A helical minibinder against an actinomycete flavodoxin

The starting design is a 66-residue minibinder that lays its first and third helices against a flavodoxin from Actinomycetes. All structures and outcomes here are computed predictions, and none has been tested by experiment.

Target sequence: MSTVLLVHHSPSDATAALAEAARAGLTMPELEGVELVEKAALEATVEDVLAADAFVLGTTANFGYISGALKHFFDTTYSATREQTAGRPFSYWIHGGYDTTGAERAMESITTGYGWEKVCAPVVFTGEVTEEHTAAVTEMAATVAATTMA

Starting design: MKEKDKRRLAFGMKIADKLSKSPEFREFIRREALKILEKVGDGPDGDAEFISAVFRAILRYLRENR

Folding the sequences together gives this model.
């Protein structure tokens, strides 16, 4: 039995579609023994992070950075969890209006501090959310879950 | 092949084996993984790219053979 923690900030219908895609990937029937714990970024706790075997993170790109909600998640969980969760697999998605580079840099820098391992390609894009994007998020999330089974 | 490629292939096949025991599936994924190894780079980004591509092939096979 492994636990994947899905933490995201999805304030609109379009971003909710990305979260639904991640949820669909993490609940595939082929992923026997994988448990999903899904939390909004403002609600995820130290205990959630400590209990998880892997992470999938989702954020908007706002003002050249990750969402404030996801930053709060990092600020409140980092010190208490980093030593115990180093090496755990993760990946992420970032959806921006026009520029995701600051959010990408932040995501990579912060998760390096945790020591989490990016085990598959993240999904990073701008503009309208399309079926190609939701399919990619589903694939990414399922892949993270599958690495906990290996 | 390189030791890095052997490790990647072994890991990809370990994931595949957890998802299906079909010999036809196993052989298909092994062949796809070998093709993917020729395209990915040697660094850590290549490891992630390899796993992403292998899992995409797994999902495609499972969808087409339900």
């Amino acid at each position: 039995m492994s636990t994947v923690l899905l933490v995201h900030h999805s304030p609109s219908d379009a971003t909710a579609a990305l979260a639904e895609a991640a949820r669909a990937g993490l609940t595939m029937p082929e992923l026997e023994g994988v448990e999903l714990v899904e939390k909004a970024a403002l609600e995820a706790t130290v205990e959630d992070v400590l209990a998880a075997d892997a992470f999938v993170l989702g954020t908007t790109a706002n003002f050249g950075y990750i969402s404030g909600a996801l930053k709060h998640f990092f600020d409140t969980t980092y010190s208490a969890t980093r030593e115990q969760t180093a090496g755990r697999p993760f990946s992420y998605w970032i959806h921006g209006g026009y520029d995701t580079t600051g959010a990408e840099r932040a995501m990579e820098s912060i998760t390096t501090g945790y020591g989490w391992e990016k085990v598959c390609a993240p999904v990073v894009f701008t503009g309208e959310v399309t079926e190609e994007h939701t399919a990619a998020v589903t694939e990414m999330a399922a892949t993270v879950a599958a690495t906990t089974m290996a | 092949m390189k030791e890095k490629d052997k490790r990647r292939l072994a890991f990809g096949m370990k994931i595949a084996d957890k998802l299906s025991k079909s010999p036809e599936f196993r052989e298909f994924i092994r062949r796809e993984a070998l093709k993917i190894l020729e395209k990915v780079g040697d660094g850590p980004d290549g490891d992630a790219e390899f796993i992403s591509a292998v899992f995409r092939a797994i999902l495609r096979y499972l969808r087409e053979n339900r």

The site consists of the target's C-terminal helix and nearby loops. From the binder's first helix, F11, K14, I15, K18 and L19 cover the end of the target chain, around target T147, M149 and A150. From the third helix, A48 rests against target C120, S52 hydrogen-bonds to the backbone of target A121, F55 lies across target A142, T143 and A146, and L59 meets target M28 and E139. Binder R56 and R66 form salt bridges with target E139 and E30, respectively. Each mutant carries one change to the binder and is compared with the best design so far, from which it is made.

1. A48L enlarges the third-helix alanine that touches target C120. The change is expected to hurt, and the starting design is kept. The mutant has no reliably predicted binding mode, possibly because the helix runs too close to this target loop to admit a leucine.

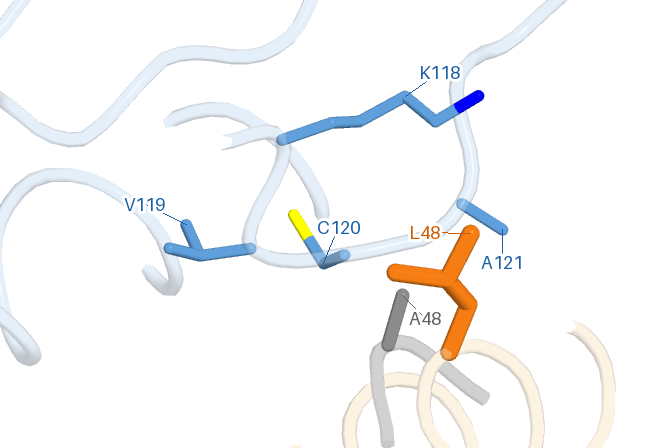
A48L beside target K118, V119, C120 and A121, with the old side chain gray, the new one orange and the target's residues blue. Dashes in these pictures mark polar contacts in a single prediction; the text counts only contacts that most of the models share.

2. K14I puts a branched hydrocarbon in place of the first-helix lysine that leans on target A150. It is expected to hurt badly, and the binder's placement becomes uncertain. Isoleucine is shorter and stiffer than lysine, and it lacks a positive charge that may suit the target's carboxyl terminus.

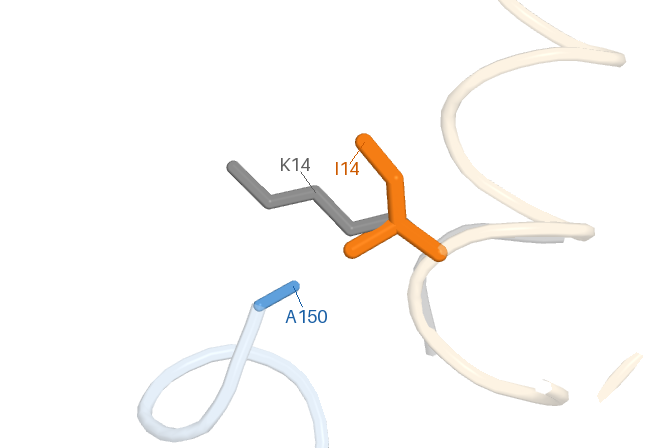
K14I, laid onto the earlier design's pose, near target A150.

3. R66H replaces the binder's last residue, an arginine paired with target E30. This too is expected to hurt greatly, and no dependable complex emerges. Histidine is short and mostly uncharged at neutral pH, so it probably cannot maintain the attraction to the glutamate.

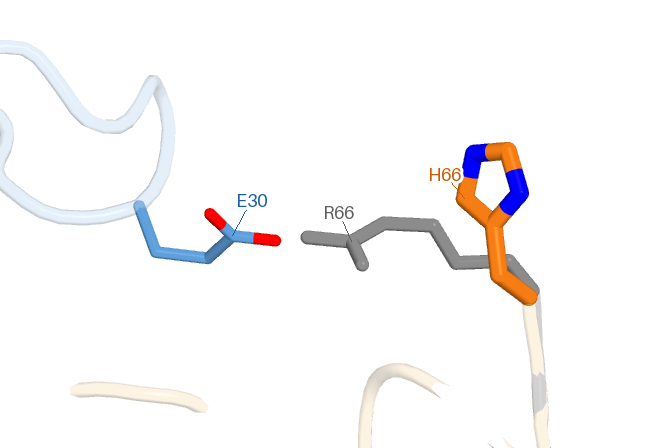
R66H, superimposed on the earlier design's pose, with target E30.

4. R56H makes the same exchange in the third helix, where the arginine forms a salt bridge with target E139. The prediction is that it hurts severely. The mutant finds no clear seat on the target, plausibly because the acidic side chain has lost its charged partner.

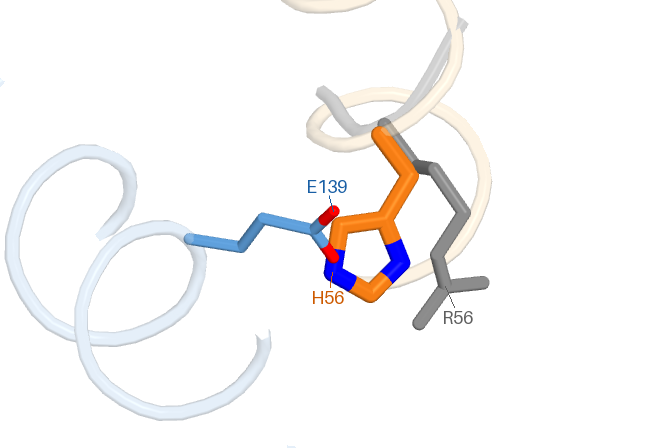
R56H, overlaid on the earlier design's pose, with target E139.

5. A48F brings an aromatic ring to the position where alanine meets target C120. It is expected to hurt a great deal, and the docking is again unresolved. A rigid ring faring worse than leucine fits the idea that space here is limited.

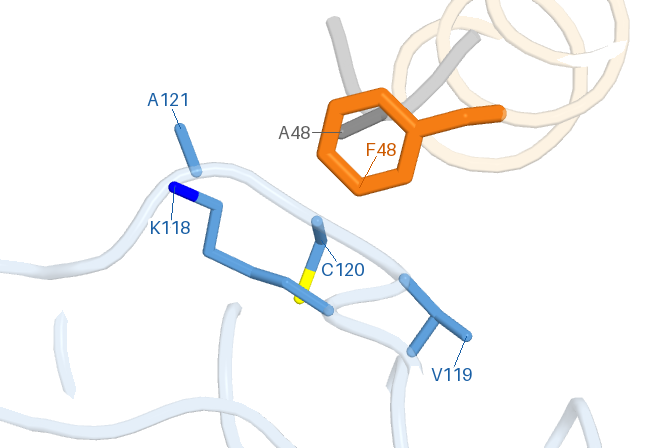
A48F next to target K118, V119, C120 and A121.

6. A48E gives the same neighbor of target C120 an acidic side chain. The change is expected to hurt heavily and leaves no trustworthy arrangement to inspect. Burying a charge may add to the cost, but size is the simplest explanation for aliphatic, aromatic and acidic replacements all losing to alanine.

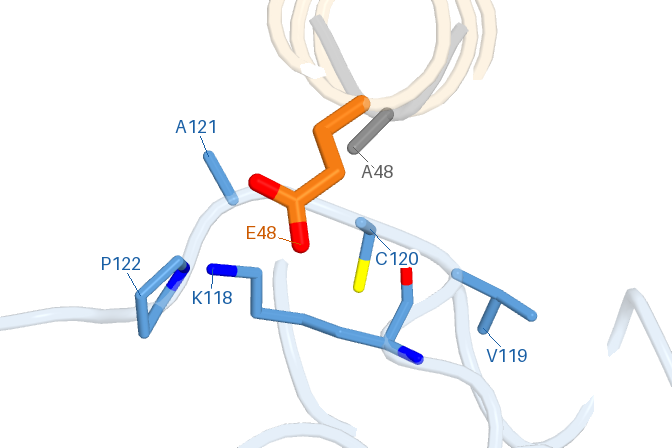
A48E, laid onto the earlier design's pose, with target K118, V119, C120, A121 and P122.

7. L19Y substitutes tyrosine for the first-helix leucine that contacts target E30 and M149. It is expected to hurt substantially, so the starting design still stands. With the binding mode uncertain, contacts cannot show why. The ring may not fit the interface as it sits here, or the hydroxyl may be poorly accommodated among the nearby nonpolar groups.

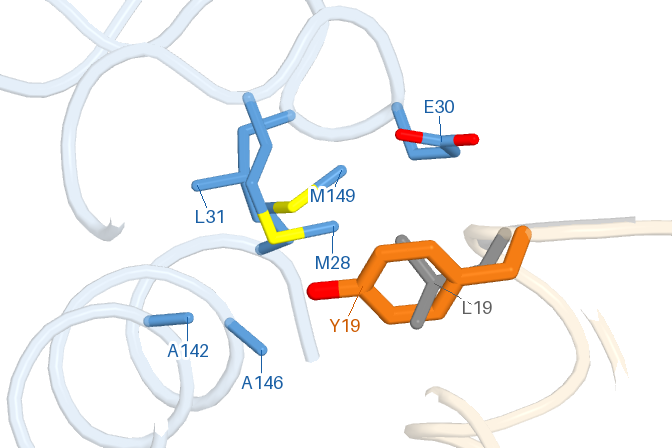
L19Y, superimposed on the earlier design's pose, among target M28, E30, L31, A142, A146 and M149.

8. I15L exchanges the first-helix isoleucine, which rests on target T147, for its isomer. The change is expected to help, and this mutant becomes the best design so far. L15 lies against target A146 and A150 instead. Elsewhere, binder F55 reaches target L31, binder L59 meets target E30, and binder R63 forms a salt bridge with that glutamate. In return, binder L19 leaves target E30, and binder S52 loses its hydrogen bond to target A121. Leucine branches farther from the backbone and suits a helix better, which may let the whole binder settle differently.

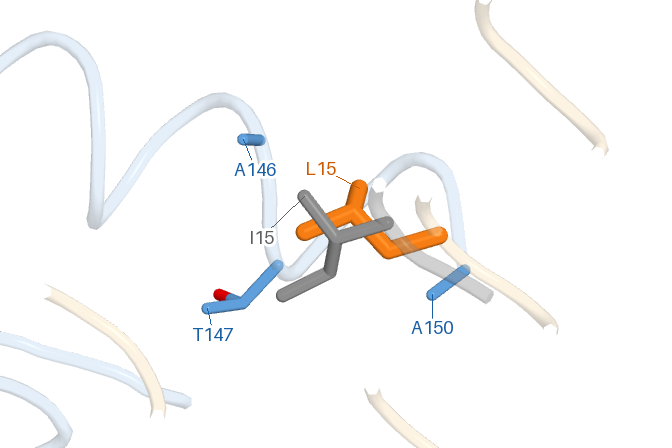
I15L with target A146, T147 and A150.

9. F55L, made with L15 in place, removes the third-helix ring that spans target L31, A142, T143 and A146. This is expected to hurt sharply, and the mutant cannot be placed with any assurance. The small target side chains here probably form a shallow hollow that a broad ring covers better than leucine does.

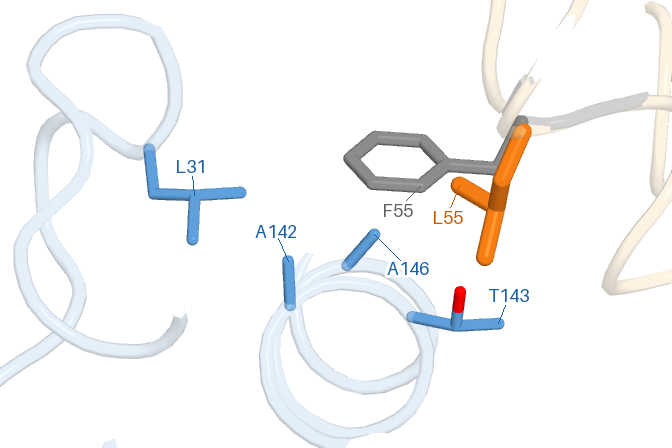
F55L, overlaid on the earlier design's pose, with target L31, A142, T143 and A146.

10. D47S alters a third-helix aspartate that has no lasting contact with the target. The change is expected to hurt considerably, with no well-defined complex, and D47 stays. Interface contacts do not explain this result. The aspartate might support the binder's own fold or its balance of charge.

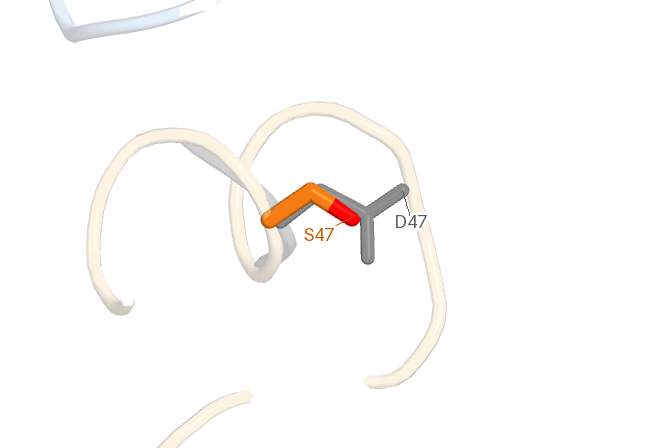
D47S, laid onto the earlier design's pose, with no target residue near enough to draw.

11. S52Q lengthens a third-helix serine that now only grazes target C120, A121 and T143. It is expected to help greatly and is carried forward with I15L. Q52 fits against target C120 and E139 and hydrogen-bonds to the latter, while binder A48 gains contact with target V119. Glutamine seems to span a gap that serine cannot, offering both a surface for packing and an amide for the glutamate.

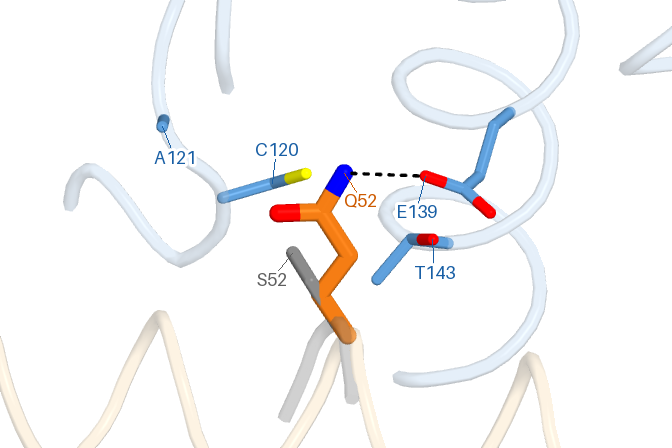
S52Q with target C120, A121, E139 and T143.

12. F55L returns, now alongside Q52, and again replaces the ring that covers target L31, A142, T143 and A146. Once more it is expected to hurt badly, leaving the binder's position in doubt. The new hydrogen bond one helical turn away apparently cannot make up for the lost nonpolar surface.

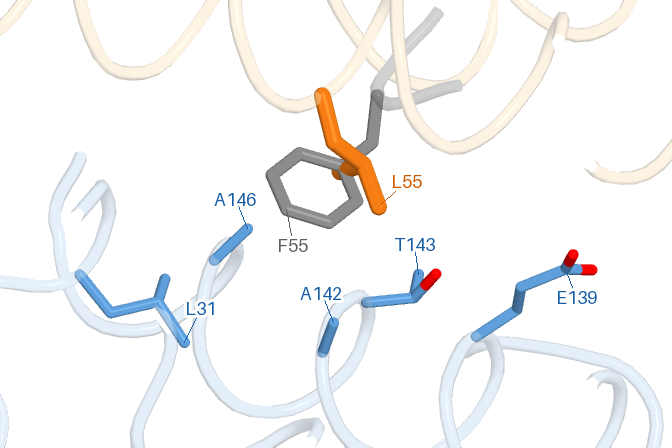
F55L beside target L31, E139, A142, T143 and A146.

13. R66K swaps the terminal arginine, the partner of target E30, for another basic residue. Little difference is expected, and the arginine is retained. K66 makes no persistent contact with the target, so this salt bridge appears dispensable here. The contrast with histidine could reflect the preserved charge, or the presence of the bridge from binder R63 to target E30, which the starting design lacks.

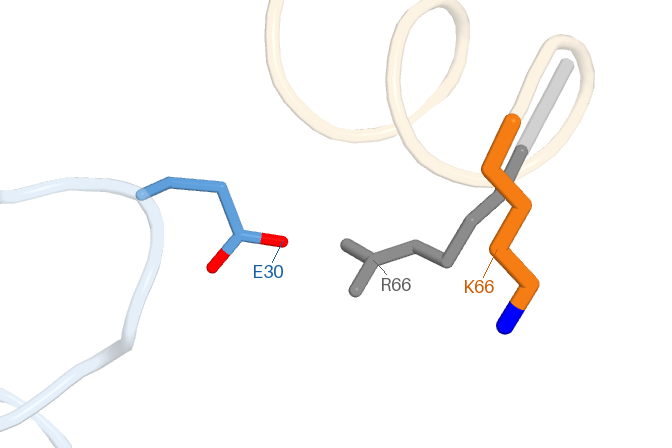
R66K near target E30.

14. F55M puts a flexible thioether where the ring meets target L31, A142, T143 and A146. It is expected to hurt severely, and F55 remains. Of those partners, M55 keeps only target A142 and T143. Binder L19 picks up target E30 and L31, and binder R56 presses against target E139, but binder F11, A48 and Q52 lose their packing against target T147, V119 and E139, respectively. Together with the leucine mutants, this suggests that the position needs the breadth of a ring as well as hydrophobicity.

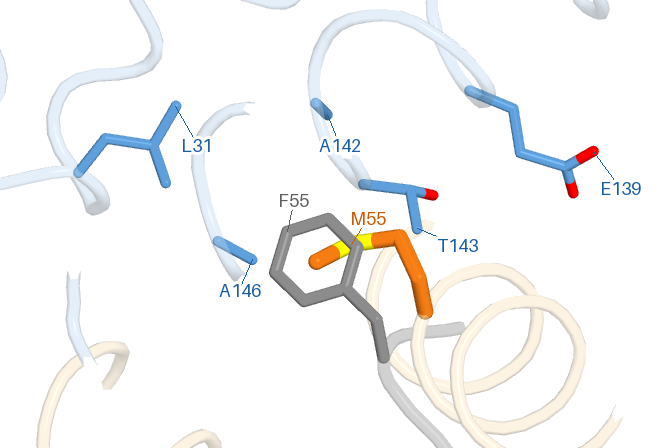
F55M with target L31, E139, A142, T143 and A146.

15. Q52K introduces a positive charge at the glutamine that touches target C120 and hydrogen-bonds to target E139. The change is expected to hurt greatly, and no credible docking results. Although lysine could in principle pair with the glutamate, binder R56 already does so, and a second cation may be repelled or costly to bury. A long, neutral side chain appears to suit the spot better than serine or lysine.

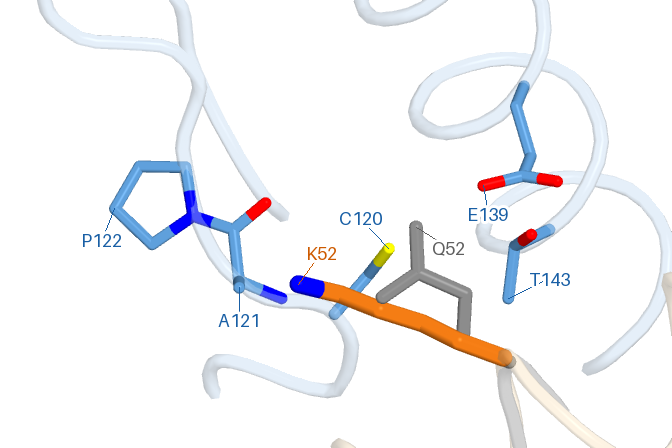
Q52K, superimposed on the earlier design's pose, with target C120, A121, P122, E139 and T143.

16. L19F places a phenyl ring at the first-helix leucine, whose only partner is now target M149. This is expected to help, and the change is kept. F19 contacts target E30, L31 and M149. Binder K18 gains target A150 as binder K14 loses it, and binder F11 parts from target T147. The ring probably fills the space between the target's loop and the end of its helix. Tyrosine's poor showing may come from its hydroxyl, but that mutant also lacks L15 and Q52, so the comparison does not isolate the cause.

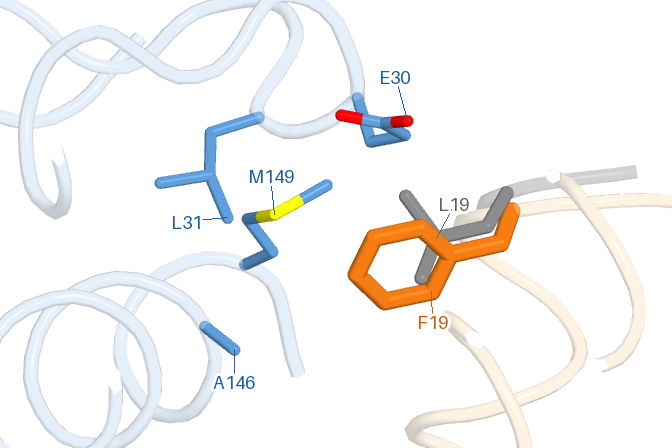
L19F with target E30, L31, A146 and M149.

The best design overall combines I15L, S52Q and L19F. It is predicted to be far better than the starting design, with a well-defined interface.

Final design: MKEKDKRRLAFGMKLADKFSKSPEFREFIRREALKILEKVGDGPDGDAEFIQAVFRAILRYLRENR

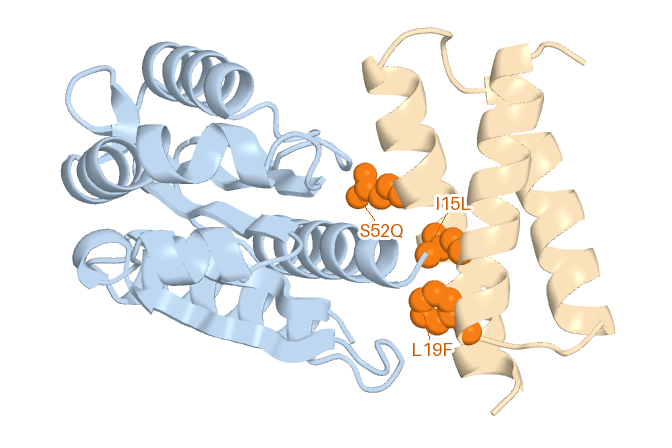
The whole final complex, with the target pale blue, the binder pale orange and the side chains that differ from the start as orange spheres.

For this target, the predictions favor a nonpolar core bordered by polar partners for its glutamates. On the binder, the core calls for phenylalanine at 55 over target L31, A142, T143 and A146, leucine at 15 against target A146 and A150, and phenylalanine at 19 between target L31 and M149. A small residue, alanine, suits binder position 48 beside target V119 and C120. Target E139 is best met by a neutral glutamine at binder position 52 and an arginine at 56, and target E30 by arginines at binder positions 63 and 66, with lysine tolerated at 66.

The predictions disfavor a binder with larger side chains at 48, leucine or methionine at 55, lysine at 52, isoleucine at 14, or histidine at 56 or 66. Tyrosine at 19 is also disfavored, at least in the starting design. They favor keeping binder D47, even though it has no steady contact with the target.